Substitutions in a minibinder against an SRPBCC family protein

The site on this SRPBCC family protein from Solirubrobacterales poses a mixed chemical problem. Nonpolar side chains on its helices lie alongside charged residues and loops rich in alanine and serine, so a binder must cover greasy surface without stranding polar groups away from water. All structures and binding outcomes described here are computed predictions, and nothing has been measured.

Target sequence: MRLAVTGRLARRRDEVFAYISDLRTLPEWSSAVRSVTPRTPARPTAGARYVMRRDLPSGPATNELELVAIVPSSALTLRTVDGPTPFTYHYTLDDADDGGTVLALDAEVELGRAAALTGPLAAGFVRRGLEANFATLAGVLDVR

Starting binder, 70 residues: DLDELFEKAEKEMPEEDKEDYRALKDIVKKLYKKHGKKNSPKAKEERKALKEVFKFVIWNYLNSIRKRAQ

The predicted pose of the binder on its target:
Amino acid sequence: MRLAVTGRLARRRDEVFAYISDLRTLPEWSSAVRSVTPRTPARPTAGARYVMRRDLPSGPATNELELVAIVPSSALTLRTVDGPTPFTYHYTLDDADDGGTVLALDAEVELGRAAALTGPLAAGFVRRGLEANFATLAGVLDVR
Amino acid sequence: DLDELFEKAEKEMPEEDKEDYRALKDIVKKLYKKHGKKNSPKAKEERKALKEVFKFVIWNYLNSIRKRAQ
Repeated sequence: MRLAVTGRLARRRDEVFAYISDLRTLPEWSSAVRSVTPRTPARPTAGARYVMRRDLPSGPATNELELVAIVPSSALTLRTVDGPTPFTYHYTLDDADDGGTVLALDAEVELGRAAALTGPLAAGFVRRGLEANFATLAGVLDVR
Repeated sequence: DLDELFEKAEKEMPEEDKEDYRALKDIVKKLYKKHGKKNSPKAKEERKALKEVFKFVIWNYLNSIRKRAQ
């Protein structure tokens, strides 16, 4: 399943990038993420690996994430390497006309046969969730 | 229990989303019943896939709107 979400944030592009490229911030704005811990103490660089812990109704779940690509203040690509419900998220950042940032996400999510059986309804709820994440991110950045 | 999770999610679902949620729930429940008593590896895999729809699609959405409300 592939979909795109766009949102406008009231912060400069470099400020937005600094926040979201620190993947340890995901618990503050993204879905059911409980924590993201670097597997190495290195800076966020291409190839960096993280352990993402989530709280699901069936109990805790773990994914390994890879930071596939990072272009300072412009783009960030992350993907699951291991664990349930694989995804790849391609973020891009552009300047908005009011001094803020346009944040775009191109998301690839593997729901497998479940996506084929549930069609647009499942995609619609995935989109709503990603849009809610952008709304939360906007709120978090507004108070920093 | 999957039925309990579906009902709990419906109570938390925003009113504007309930029609689409009920449609999705009904599709998932119908498919789950189709495979529910079979013990073949394929039927077990289909039931697991249907649970993953709920976990990833619905539960993530509900958690996202809970975070937004904070």

The binder meets the target mainly through its second and third helices. Each trial substitutes binder residues in the working design, which is the best so far and initially the starting sequence. Substitutions carry forward only when a trial scores above it.

Trial 1. D17W, in helix 2, scores below the working design. Binder D17 lies against target F125 and forms a salt bridge with target R128. Tryptophan touches the same residues but has no charge to pair with the arginine, which probably explains the decline. Binder Y21 and F54 also lose contact with the target.

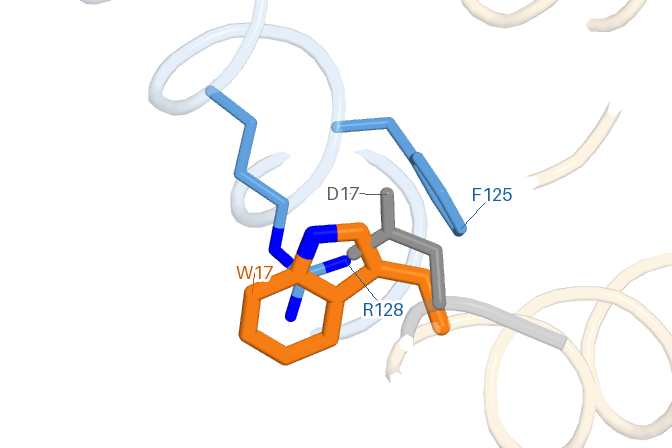
D17W near target F125 and R128, with the old side chain in gray, the new one in orange and target residues in blue. Dashes in these pictures mark polar contacts in a single prediction; the text goes by what most predictions agree on, which may be fewer bonds.

Trial 2. L31G+F56L+Y61H scores far below the working design. Glycine in helix 2 gives up the leucine's contact with target L117. In helix 3, binder L56 still meets target T85, while H61 keeps target F125 and R128 but no longer reaches G129. Every new side chain is smaller, so lost packing is a plausible cause, though the individual effects cannot be separated.

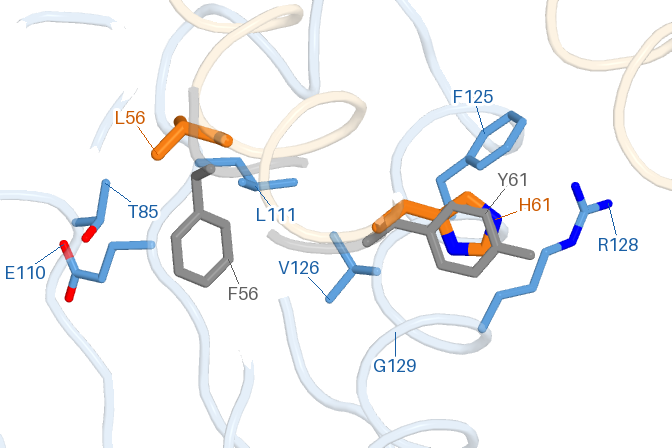
F56L and Y61H with target T85, L111, F125, R128 and G129.

Trial 3. F56Y scores above the working design and is carried forward. The phenylalanine in helix 3 rests on target T85, and tyrosine extends this contact to target L56 and P84. Binder E46 also gains contact with target L117. No hydrogen bond appears for the added hydroxyl, so the benefit seems to come from a fuller fit of the aromatic side chain.

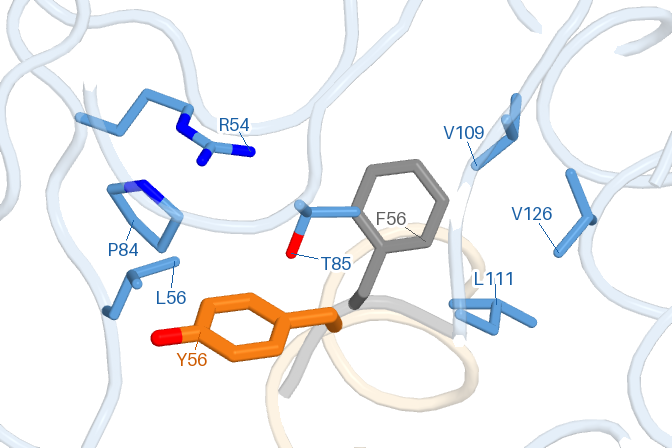
F56Y with target L56, P84, T85 and L111.

Trial 4. A23K+L24M+K67R scores below the working design. In helix 2, position 23 only grazes target L121 with either residue, and methionine adds target A122 to the leucine's contacts with T118, L121 and F125. In helix 3, binder K67 hydrogen-bonds to the target backbone at P27, S30 and S31. Arginine loses the S31 bond and trades packing on W29 and S30 for T136. Binder D17 and Y21 also slip off target F125, so several causes are possible.

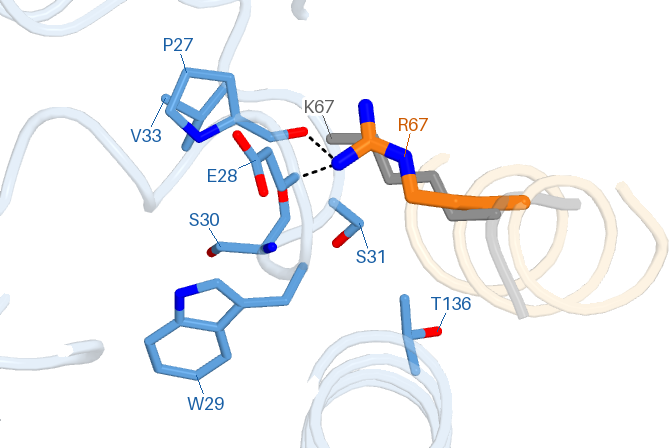
K67R with target P27, W29, S30, S31 and T136.

Trial 5. With Y61V+K67S+R68M, the design scores far below the working design. No reliable bound arrangement is predicted, so the new contacts are unknown. These helix 3 substitutions remove the ring lying on target F125, R128 and G129, the lysine that bonds to the target backbone, and the arginine beside target A135 and T136. Losing them together may leave this end of the helix poorly anchored.

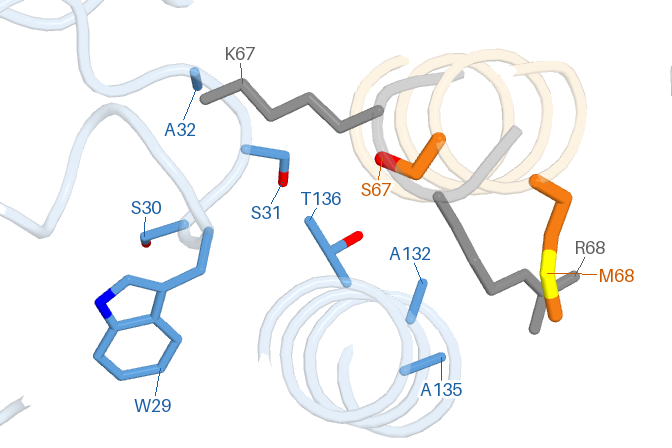
K67S and R68M with target W29, S30, S31, A135 and T136.

Trial 6. K67R alone scores below the working design. Arginine keeps the hydrogen bond to the backbone of target P27 and adds one to V33, but loses those to S30 and S31 and the packing on W29. Binder W59 also loses its bond to the backbone of target D55. Since the charge is unchanged, lysine's compact ammonium group probably fits this cluster of backbone oxygens better than a broad, flat guanidinium group.

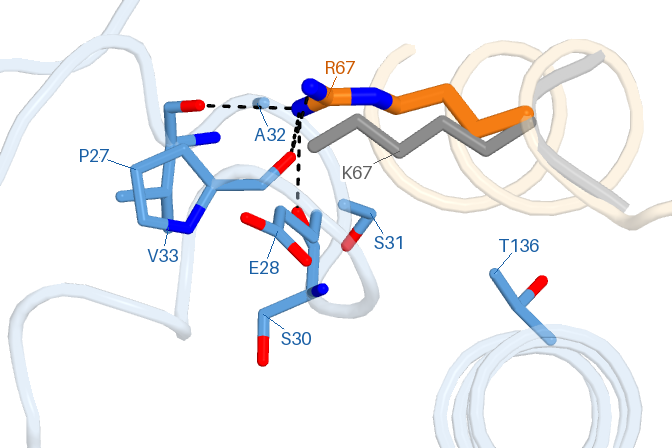
K67R with target P27, S30, S31 and V33.

Trial 7. L24D+E46Q+I65V scores far below the working design. The complex cannot be modelled with confidence. Aspartate puts a charge where the helix 2 leucine covered target T118, L121 and F125, and burying it there would be costly. This is a likely cause, but in helix 3 E46Q also removes the charge that paired with target R113. I65V trims a residue that only brushed target A132.

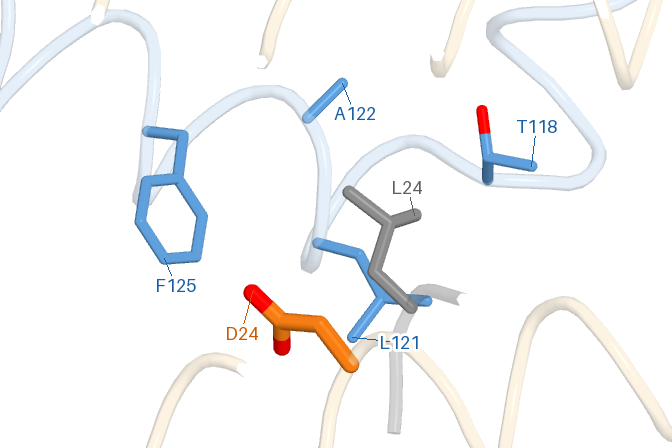
L24D with target T118, L121, A122 and F125.

Trial 8. The helix 2 combination D17E+D20E+L24F scores below the working design. Both glutamates preserve the salt bridges to target R128, but binder E17 no longer rests on target F125. Binder F24 gains target A122 while also losing F125, as does the unchanged Y21. The larger side chains may disturb the fit around that target ring, a cost that retaining the charges does not offset.

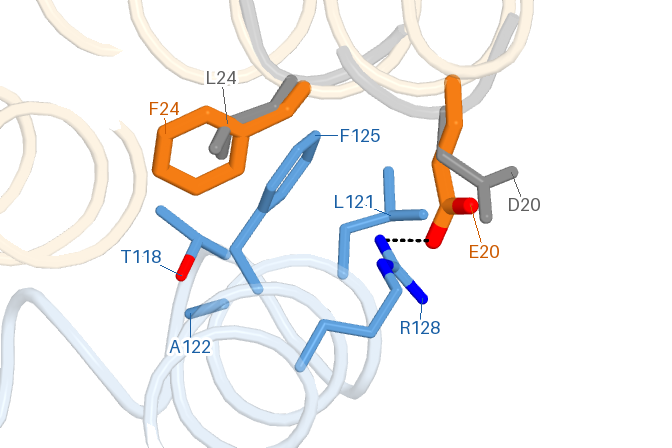
L24F and D20E with target T118, L121, A122, F125 and R128.

Trial 9. E46D+N60Q+S64N, all in helix 3, scores far below the working design. Binder D46 keeps the salt bridge to target R113 but loses L117. Q60 settles on target A32, which the asparagine only skimmed, and N64 retains serine's hydrogen bond to target N133 while adding contact with S31 and A132. Elsewhere, binder W59 and K67 lose bonds to the target backbone at D55 and S31, respectively. Extra bulk may displace the helix, although the contacts do not fully explain so large a drop.

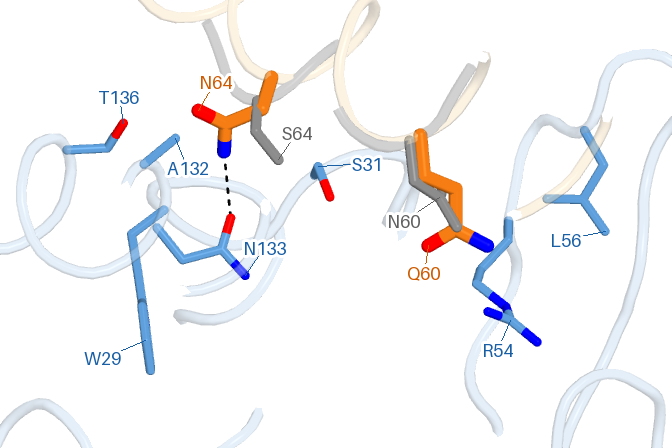
S64N and N60Q with target S31, R54, A132 and N133.

Trial 10. Y21V+N60L+S64N scores far below the working design. No dependable pose emerges from which to read new contacts. Valine removes the helix 2 ring that touched target F125, leucine replaces the loosely engaged binder N60, and asparagine enlarges the residue facing target N133. S64N is shared with trial 9, which suggests limited room at position 64, but neither trial isolates it.

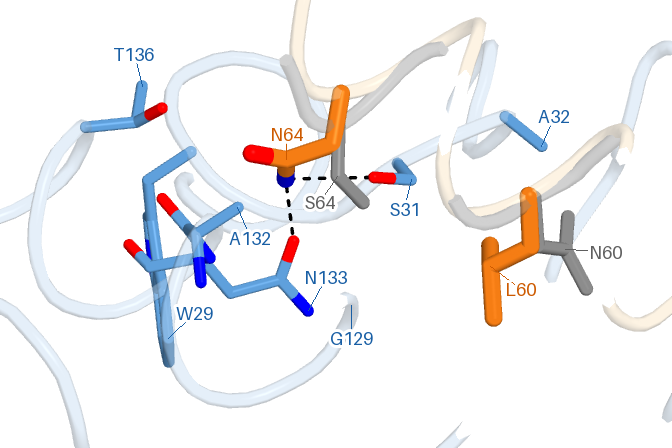
S64N and N60L with target S31, A32, A132 and N133.

Trial 11. N60M+N63R+S64A scores above the working design, and all three helix 3 substitutions are kept. Methionine turns a marginal contact into packing on target A32, L56 and P57. Binder N63 only touched target A32, whereas R63 forms a salt bridge with target D55 and hydrogen-bonds to the backbone of S31 and D55. Alanine gives up the bond to target N133 and sits against G129, where the lack of a side chain allows close approach. Better nonpolar packing, charge pairing and alanine's preference for helices could each contribute.

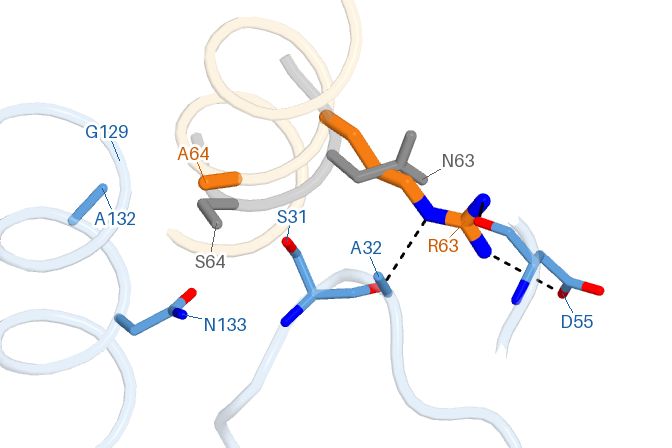
S64A and N63R with target S31, A32, D55, G129 and N133.

Trial 12. M13R+M60Q+R63T scores far below the working design. Binder M13, in the loop before helix 2, lies on target F125, whereas arginine finds no stable partner. Q60 exchanges the methionine's nonpolar packing for a hydrogen bond to target S31. T63 touches only target A32, losing the arginine's salt bridge and backbone bonds. Binder L24 also leaves target T118 and L121. The new hydrogen bond appears to be poor compensation for these combined losses.

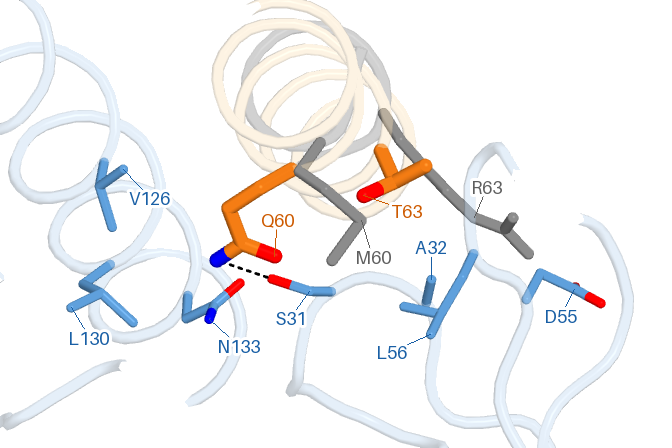
M60Q and R63T with target S31, A32, D55 and L56.

Trial 13. A49I, in helix 3, scores below the working design. Alanine only grazes target A114, while isoleucine packs against both R113 and A114. However, binder I27 loses target T118 and binder V53 loses target A115. The branched side chain may hold the target loop away from neighboring binder residues, so that a local gain costs packing elsewhere.

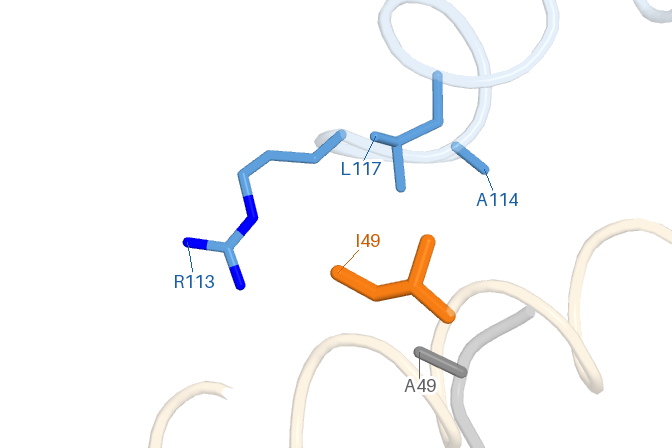
A49I with target R113, A114 and L117.

Trial 14. D17N+Y21L+R63Y scores below the working design. Neutral N17 loses the salt bridge to target R128 and most of its contact with F125. Position 21 is peripheral to target F125 with either residue. Binder Y63 lies on target P57 but forfeits the arginine's salt bridge to D55 and its backbone bonds. Removing charge pairs on both helices is a reasonable explanation, though their shares are unresolved.

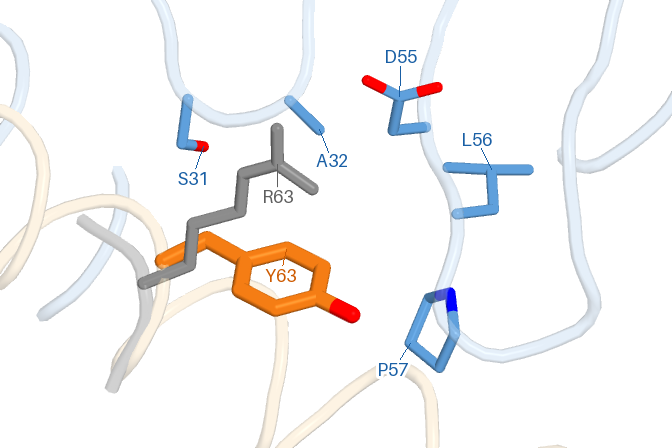
R63Y with target S31, D55 and P57.

Trial 15. The design carrying D17F+K67R+R68F scores far below the working design. Binder F17 touches target F125 and R128 without a salt bridge, as tryptophan did. R67 bonds to the target backbone at P27 and S30 but loses the lysine's packing on E28, W29, S31 and T136. F68 keeps target A135 and loses A132. The result agrees with trials 1 and 6, leaving the effect of R68F uncertain.

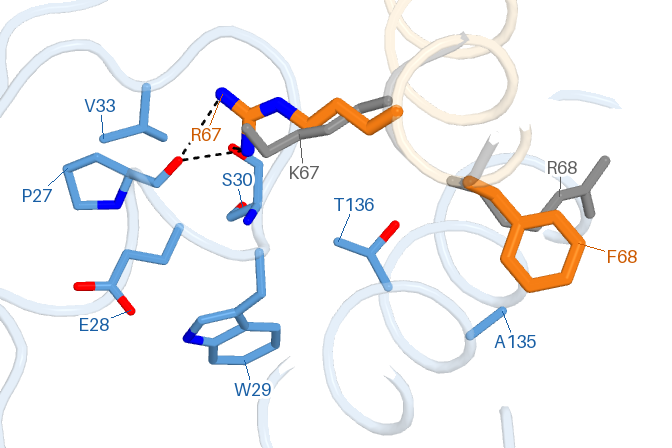
K67R and R68F with target P27, W29, S30, A135 and T136.

Trial 16. V53E+K55R+W59G, in helix 3, scores above the working design and takes its place. Valine touched target A114 and A115. Glutamate lies along target L111, G112 and A115 to L117, and hydrogen-bonds to the backbone of A115, A116 and L117. Its carboxylate probably accepts bonds from the loop's amide groups, which would let a charge sit among nonpolar side chains. Binder R55 keeps the lysine's contact with target P57, while G59 largely gives up the tryptophan's and R63 gains one. E53 is the most visible gain, but it is not tested alone.

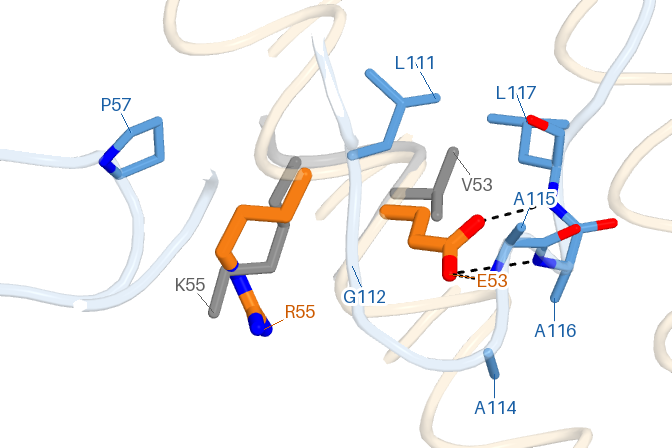
V53E and K55R with target P57, L111, G112, A115, A116 and L117.

Trial 17. L24I+I65M+R68I scores far below the working design. Binder I24 retains target L121 and F125 but loses A122, and position 65 stays marginal, brushing target F125 instead of A132. I68 makes no lasting contact, whereas arginine packed on target A132 and A135 and made a backbone hydrogen bond with T136. Binder V57 also loses target V126. Isoleucine's branching near the backbone may suit these helical positions poorly, though no single cause is established.

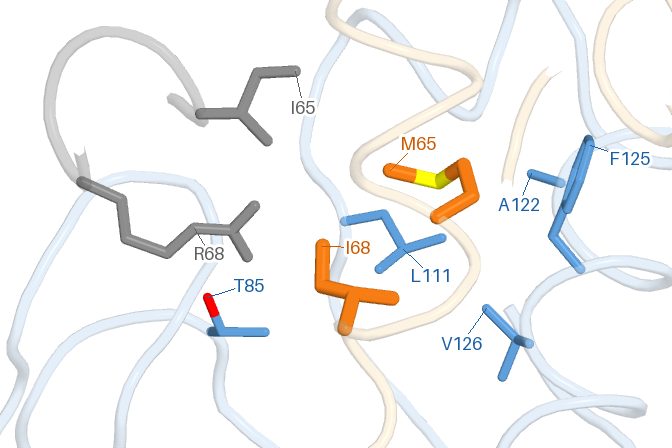
R68I and I65M with target L111, A122, F125 and V126, the old binder laid onto the new pose.

Trial 18. E46I+L50I+G59V, again in helix 3, scores below the working design. Position 46 has no consistent target contact before or after. Binder L50 packs on target A116 and L117, but isoleucine only skims L117. Valine at 59 restores packing on target P57, while binder E53 loses contact with target G112 and its hydrogen bond to A115. A looser hold on this loop may outweigh the added packing.

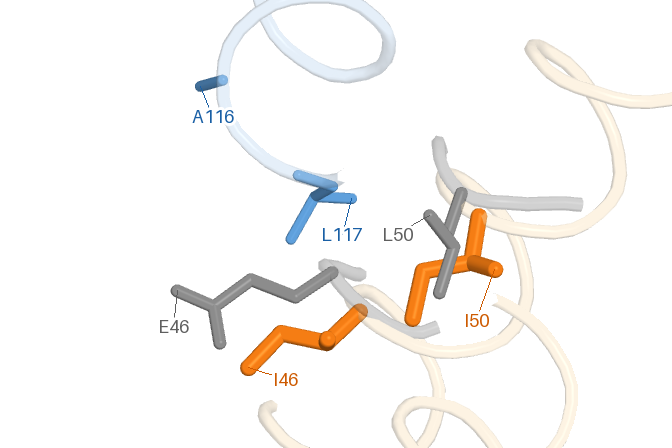
L50I and E46I with target A116 and L117.

Trial 19. M13L+I27L+I65T scores below the working design. The shorter leucine in the binder loop hardly reaches target F125, which methionine covered. Position 27 in helix 2 remains at the edge of target L121, and T65 in helix 3 loses a faint contact with target A132. Reduced coverage of F125 may matter, as in trial 12, but these small contact changes give no firm explanation.

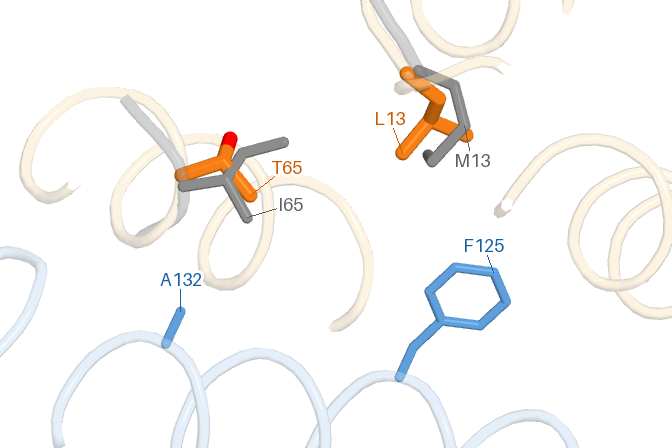
M13L and I65T with target F125 and A132.

The best design overall comes from trial 16 and carries V53E+K55R+F56Y+W59G+N60M+N63R+S64A. It scores far above the starting design, and its interface is predicted with confidence.

Final binder sequence: DLDELFEKAEKEMPEEDKEDYRALKDIVKKLYKKHGKKNSPKAKEERKALKEEFRYVIGMYLRAIRKRAQ

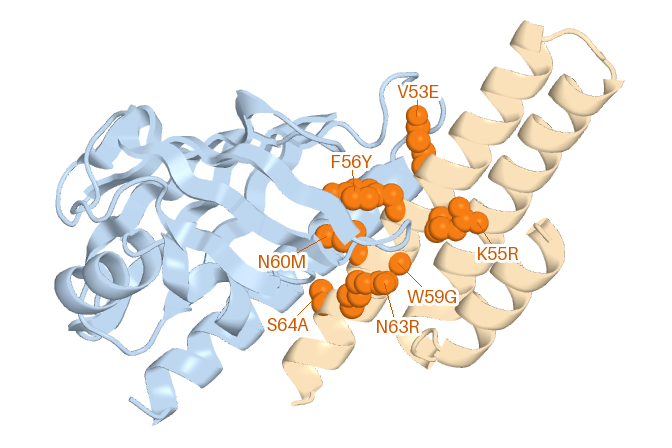
The whole final complex, with the target in pale blue, the binder in pale orange and side chains that differ from the start as orange spheres.

The predictions favor a nonpolar center with polar groups placed precisely around it. Binder M13, L24, V57, I58 and Y61 cover the target helix bearing L121, A122, F125 and V126, while D17 and D20 pair with its R128. Along helix 3, the favored design has leucine at 50 and glutamate at 53 against the target loop from L111 to L117, tyrosine at 56 on target T85, and methionine at 60 on target A32 and P57. It continues with arginine at 63 reaching the backbone of target D55, a small residue at 64 against target G129, lysine at 67 bonding to the backbone of target P27, and arginine at 68 beside target A132, A135 and T136.

Single substitutions support tyrosine over phenylalanine at binder position 56, aspartate over tryptophan at 17, alanine over isoleucine at 49, and lysine over arginine at 67. The other preferences rest on combined changes or modelled contacts and are less certain. On that weaker evidence, the predictions also disfavor a charge at 24, asparagine at 64, shorter side chains at 61 or 68, and added packing that costs hydrogen bonds to the target backbone.